# Fitting a nanobody to a PIN domain protein

The target is a PIN domain-containing protein from Sorangium cellulosum. Its helices and loops mix nonpolar side chains with charged ones, so a binder must cover greasy surface without burying a charge that has no partner. All structures and binding effects here are model predictions, not experimental findings.

Target sequence: MPPPLRGAAERQAVSEQQLDTHCWLWLVADPERIRRDVVEMLVAEGTDVYISAATAWEIVIKHALGELSLPIPPAEYIPSRMAALGHLSLPIEQRHSLQVAGLPPHHKDPLDRTLVAQAQGDRSSRCFVRTRTSHHELA

Starting nanobody: EVQLVESGGGLVQTGGSLRLSCTASGSISRFPEMGWYRQVPGTQYELVAGIFLNGALLYEDSVKGRFTISRDNAKNTLYLQMNSLKPEDTGMYYCAGLDSGSMKWSWGQGTQVTVSS

In silico complex, binder last:
């Protein structure tokens, strides 16, 4: 009798994570600021961590404004740290931008709105991990 | 304020080796990201090699296979072993680390590396 397939499918569904900008910066630079169980999940074998183009844009803006200190320009910092940590790029598609219209209007930051829209609109088990982890639960 | 102090620079001939050391005045475990950066006068700093808390390593393409970064938490020291040195490796070498407490980058004073033909 063939073994059941349900266990493998469930394991794969838990493996995709999208991070907000501050969570990623802390994971790279100061993982002690993130709850230990969250860090362990993000670094676990089989977990894919996605970094949105909106996160890269936010980092560029904050660095240009002097709100974020980096040792080298963001165009060099972000890809090198993503490659070293095995993090994957998540592009912004037109449908994500259009889905922003459905979000509550009290979200004024376009980049944060785009991150939320991507998490909701991709219809995956991908979780949206936020700095405070109050929204680590399913999106 | 953890201070970083580099040593081990000097003059060496092409093909030679140097080992740079970076000693911290406090625990380097508070630097989840550390690295060696170099500057040729009149240019931006560039990453030479980096090391992360999870053990992941970065190397600039031109130094891969020749340079090795390592850290010794018990001695509060970051190392850069430089082998097969070339004249284009000449520059001021800086140790830098992101201080987890302040979220600011701490930089050493630099040590000069000069590779002669």

Numbering runs sequentially along each chain, not by an antibody scheme. Each variant makes its swaps in the best design so far and is compared with it.

## 1. L53P + L58R

Problem: In the binder's CDR2, L53 has no steady partner, while L58 rests on target S80, R81 and A84. Do these swaps leave predicted binding unchanged?

Solution: No, it goes down, and the swaps are dropped. No reliable pose emerges, but arginine beside target R81 may bring charge repulsion.

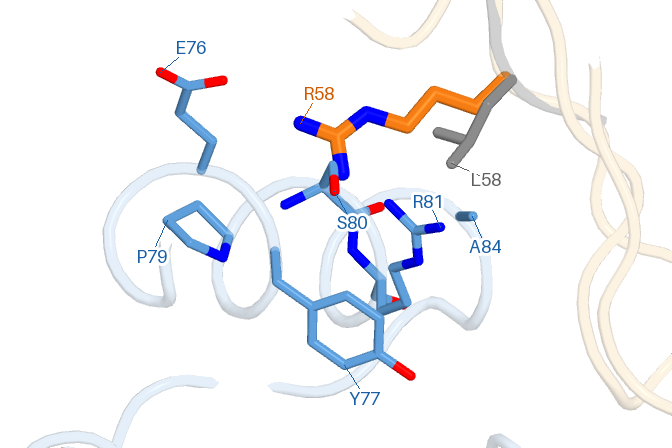
L58R, overlaid on the earlier pose near target S80, R81 and A84, with the old side chain gray, the new one orange and target residues blue. The close-ups each come from a single predicted structure, whose polar contacts are dashed; a bond that most other predictions lack is treated as absent in the text.

## 2. P32T + G101S

Problem: P32 in CDR1 lies against target A29 and D30, and G101 in CDR3 grazes target R33. Does predicted binding fall?

Solution: Yes, so neither swap stays. The pose is uncertain, though both swaps change backbone flexibility and could reshape their loops.

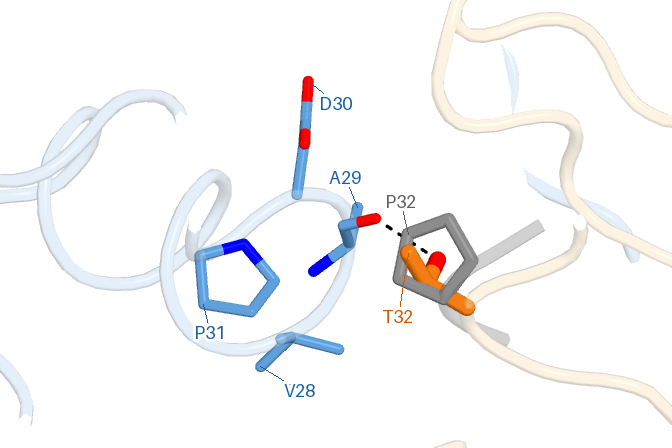
P32T beside target A29 and D30.

## 3. F52L + M103F

Problem: F52 in CDR2 contacts target R81 and A84, and M103 in CDR3 contacts target R33. Is the variant predicted to bind more tightly or more loosely?

Solution: Neither, and it is set aside. Both positions stay hydrophobic, but without a dependable pose the tie is hard to interpret.

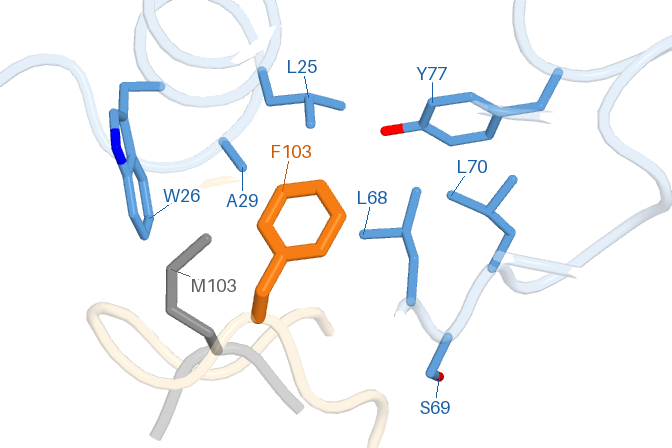
M103F with target W26, A29 and L70.

## 4. F52Y + N54L

Problem: F52 sits against target R81 and A84, while N54 only brushes target L85. Is predicted binding unchanged?

Solution: No, it drops, and the pair is discarded. The model cannot place this variant confidently, leaving the cause open.

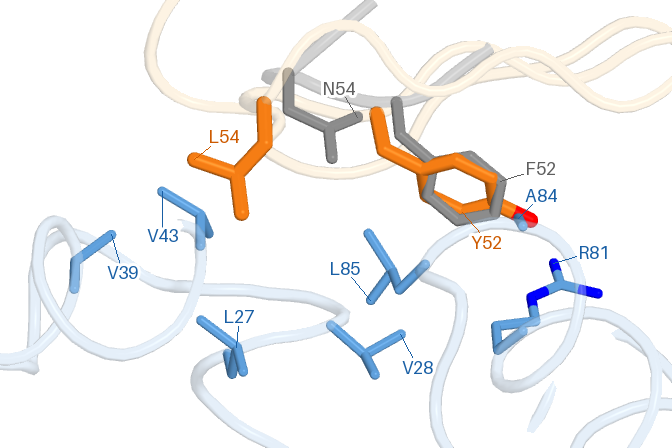
F52Y + N54L near target V39, R81, A84 and L85.

## 5. E33K + S100P

Problem: E33 in CDR1 hydrogen-bonds to target Y77 and forms a salt bridge with target R81. The backbone of S100 hydrogen-bonds to target R33. Does predicted binding go down?

Solution: Yes, and both swaps are rejected. No pose is trustworthy, but lysine would probably repel target R81, and proline restricts the CDR3 backbone.

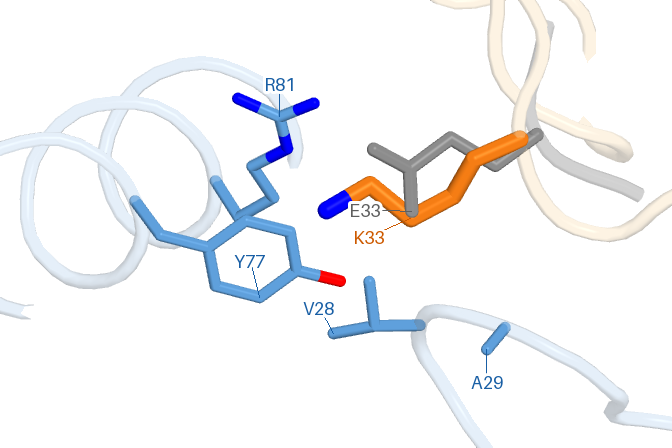
E33K, overlaid on the earlier pose near target Y77 and R81.

## 6. L57I + M103F

Problem: L57 skims target A84, and M103 leans on target R33. Is predicted binding tighter or looser?

Solution: It is about level, so the starting design stays. I57 has no steady partner, F103 meets target W26 and A29, and S100 loses its hydrogen bond. Gains and losses may cancel.

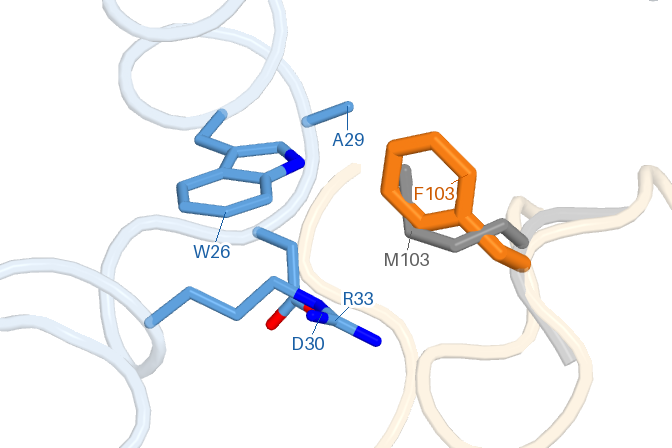
M103F among target W26, A29 and R33.

## 7. L53P + N54R

Problem: L53 lacks a regular contact, and N54 just reaches target L85. Does this pair leave predicted binding unchanged?

Solution: No, it goes up, and both swaps carry forward. P53 nestles against target A29 and P31, while R54 lies on target V39 and V43, presumably using its hydrocarbon stem. E33 gains contact with target A29 and W105 gains hydrogen bonds to target S69, though L58 leaves target R81. Broader nonpolar coverage may explain the improvement.

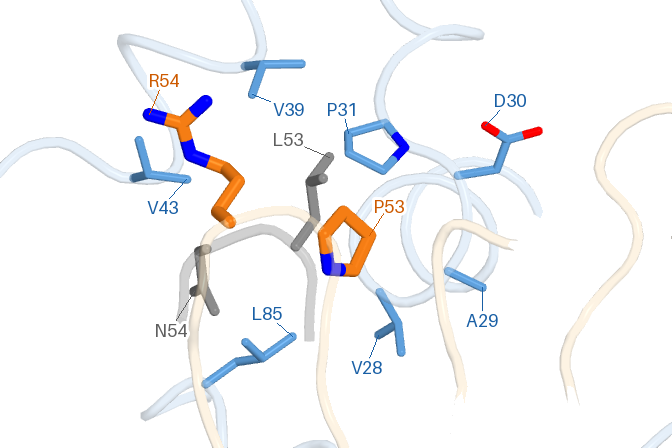
L53P + N54R with target A29, P31, V39 and V43.

## 8. F52A + K104T

Problem: F52 now touches target V28 and R81, and K104 in CDR3 grazes target S69. Does predicted binding weaken?

Solution: Yes, and the swaps are dropped. T104 meets target S69 and M103 meets target D30, but A52 holds no steady contact, probably being too short. E33 also leaves target A29, and W105 loses a hydrogen bond to target S69.

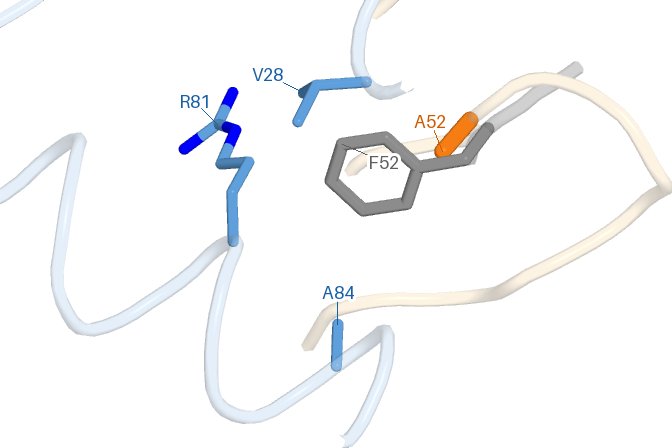
F52A near target V28, R81 and A84.

## 9. P32L + F52N

Problem: P32 contacts target A29 and D30, and F52 contacts target V28 and R81. Is the predicted binder tighter or looser?

Solution: Tighter, and both swaps are kept. L32 rests on target D30, and N52 hydrogen-bonds to the backbone of target V28. E33 gains a backbone-to-backbone bond with target A29, and L58 regains target R81. These gains seem to outweigh P53 and L98 slipping from target A29 and S100 losing its hydrogen bond.

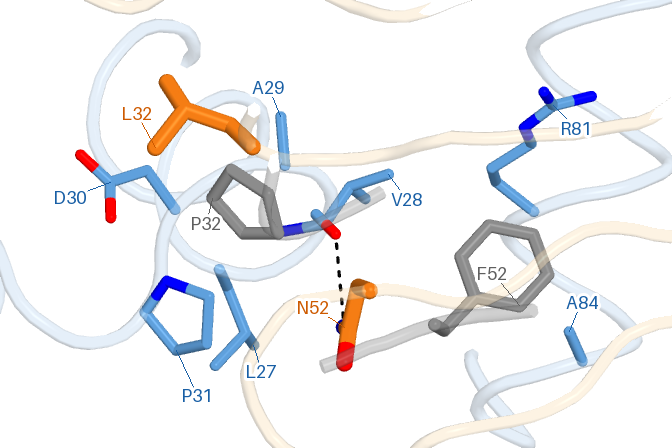
P32L + F52N beside target V28, A29 and D30.

## 10. E33D + L98H

Problem: E33 engages target A29, Y77 and R81, while L98 in CDR3 lightly touches target A29. Does predicted binding hold steady?

Solution: No, it falls sharply, and the pair is rejected. There is no reliable pose. Aspartate keeps the charge but may be too short for glutamate's bonds, and histidine could also contribute.

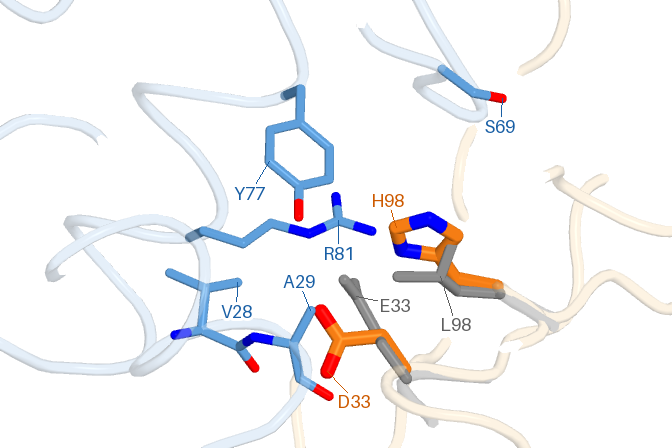
E33D + L98H, overlaid on the earlier pose near target A29, Y77 and R81.

## 11. P53R + L58F

Problem: P53 rests on target P31, and L58 on target S80, R81 and A84. Does predicted binding go down?

Solution: No, it stays about level, and the swaps are not kept. R53 forms a salt bridge with target E32, and F58 covers target V28, R81, A84 and L85. The new contacts may merely replace those given up.

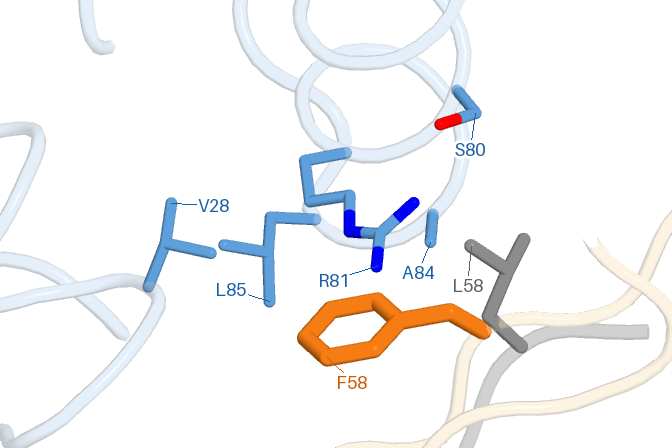
L58F among target V28, R81, A84 and L85.

## 12. L58G + L98P

Problem: L58 covers target S80, R81 and A84, and L98 brushes target A29. Is predicted binding tighter or looser?

Solution: Much looser, so both swaps go. The pose is unresolved, but glycine removes a packing side chain and proline may distort CDR3.

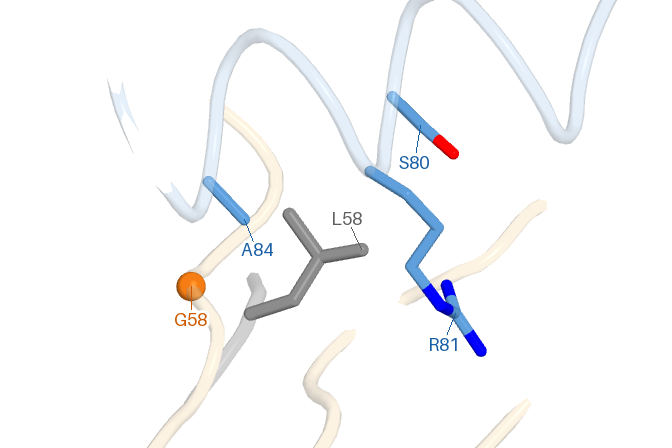
L58G beside target S80, R81 and A84.

## 13. E33I + R54N

Problem: E33 bonds with target A29, Y77 and R81, and R54 lies along target P31 and V39. Is predicted binding unchanged?

Solution: No, it drops steeply, and the variant is discarded without a credible pose. Isoleucine cannot form a salt bridge, and asparagine offers less nonpolar surface, so either could be responsible.

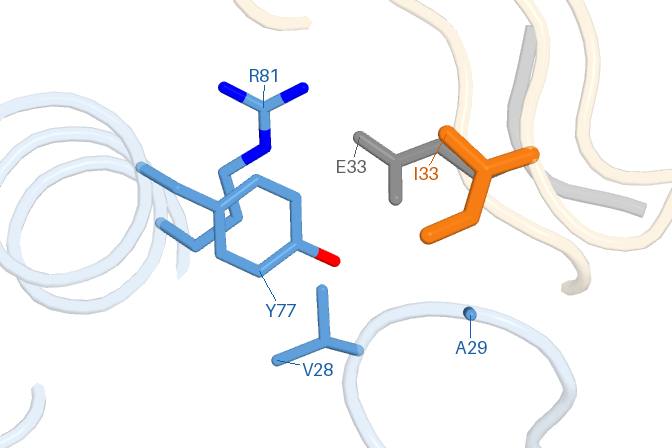
E33I, overlaid on the earlier pose near target Y77 and R81.

## 14. E33I + L58F

Problem: E33 bonds with target A29, Y77 and R81, while L58 contacts target S80, R81 and A84. Does predicted binding decline?

Solution: Yes, greatly, and neither swap stays. The placement is uncertain, but F58 is tolerated in variant 11, making E33I the likelier cause.

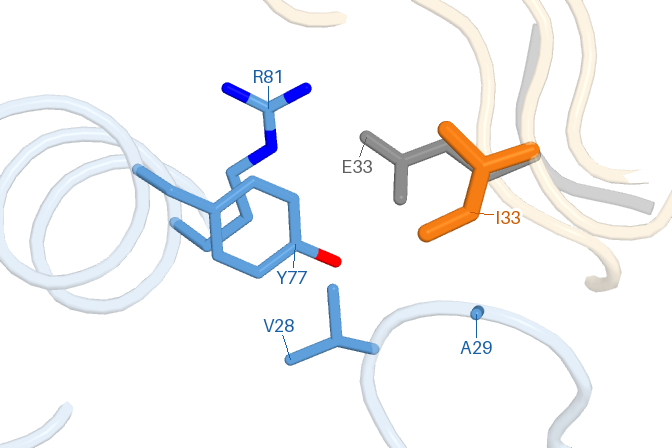
E33I, overlaid on the earlier pose near target A29, Y77 and R81.

## 15. L32I + N52V

Problem: L32 touches target D30, and N52 hydrogen-bonds to the backbone of target V28. Is the variant a tighter or looser binder in the model?

Solution: Far looser, so it is dropped. No convincing pose appears. Valine cannot make asparagine's side-chain bond, and both new residues branch next to the backbone, which may crowd the loops.

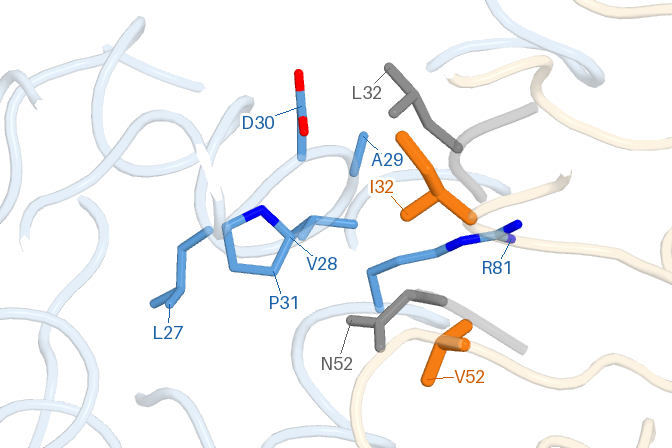
L32I + N52V near target V28 and D30.

## 16. L58I + K104I

Problem: L58 sits on target S80, R81 and A84, and K104 now rests on target S69. Do these swaps leave predicted binding unchanged?

Solution: No, it falls heavily, and they are rejected. With no dependable pose, contacts cannot explain the loss. Either isoleucine's branching or the removal of lysine's charge could matter.

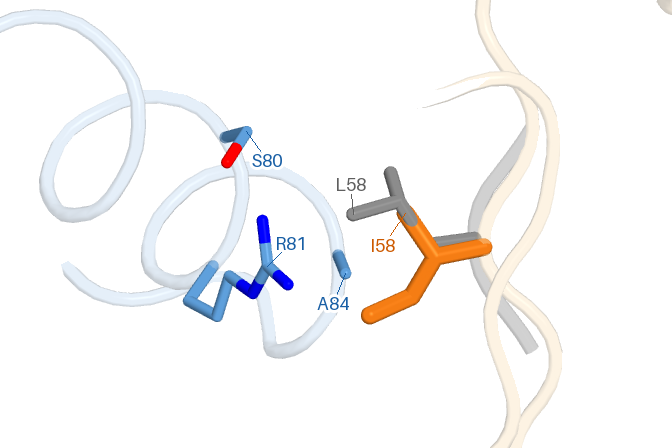
L58I, overlaid on the earlier pose near target S80, R81 and A84.

## 17. N52L + S102T

Problem: N52 hydrogen-bonds to the backbone of target V28, and S102 in CDR3 has no steady partner. Does predicted binding go down?

Solution: No, it goes up, and both swaps are kept. L52 fits against target V28 and L85, while T102 remains unpartnered. L32 and P53 gain contact with target A29, and E33 settles against target Y77 but loses its backbone bond. Better hydrophobic packing is plausible, although leucine's effect is not isolated and F52L + M103F brings no gain in variant 3.

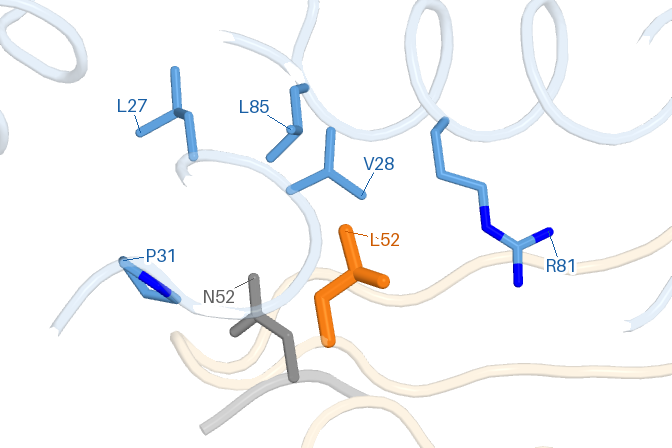
N52L with target V28 and L85.

## What this target wants

Variant 17 is the best overall, carrying P32L + F52L + L53P + N54R + S102T. Its interface is modelled with confidence, and its predicted binding is far better than the starting design's.

Final nanobody: EVQLVESGGGLVQTGGSLRLSCTASGSISRFLEMGWYRQVPGTQYELVAGILPRGALLYEDSVKGRFTISRDNAKNTLYLQMNSLKPEDTGMYYCAGLDSGTMKWSWGQGTQVTVSS

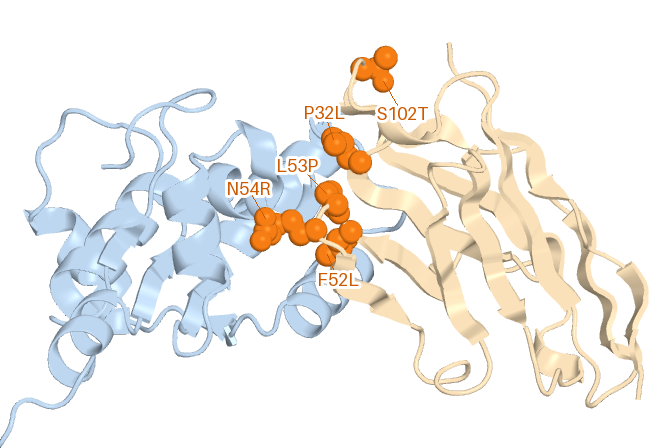
The final complex, with the target pale blue, the binder pale orange and side chains that differ from the start as orange spheres.

The predictions favor glutamate at binder position 33, with the charge and reach to engage target Y77 and R81. Around it they favor nonpolar packing: L32 on target A29 and D30, L52 on target V28 and L85, P53 on target A29 and P31, and the long R54 on target P31 and V39. Position 58 suits leucine against target S80, R81 and A84, with phenylalanine apparently tolerated.

The binder's aromatic Y37, W105 and W107 cover the target loop around P71. Y37 also hydrogen-bonds to target R81, and W105 to target S69, beside binder K104. None of the three aromatics is swapped, so their importance rests on modelled contacts alone.

The predictions argue against replacing E33, placing alanine, valine or tyrosine at 52, placing arginine, glycine or isoleucine at 58, and putting proline at 98 or 100. Each warning comes from paired swaps, so the other swap may share the blame.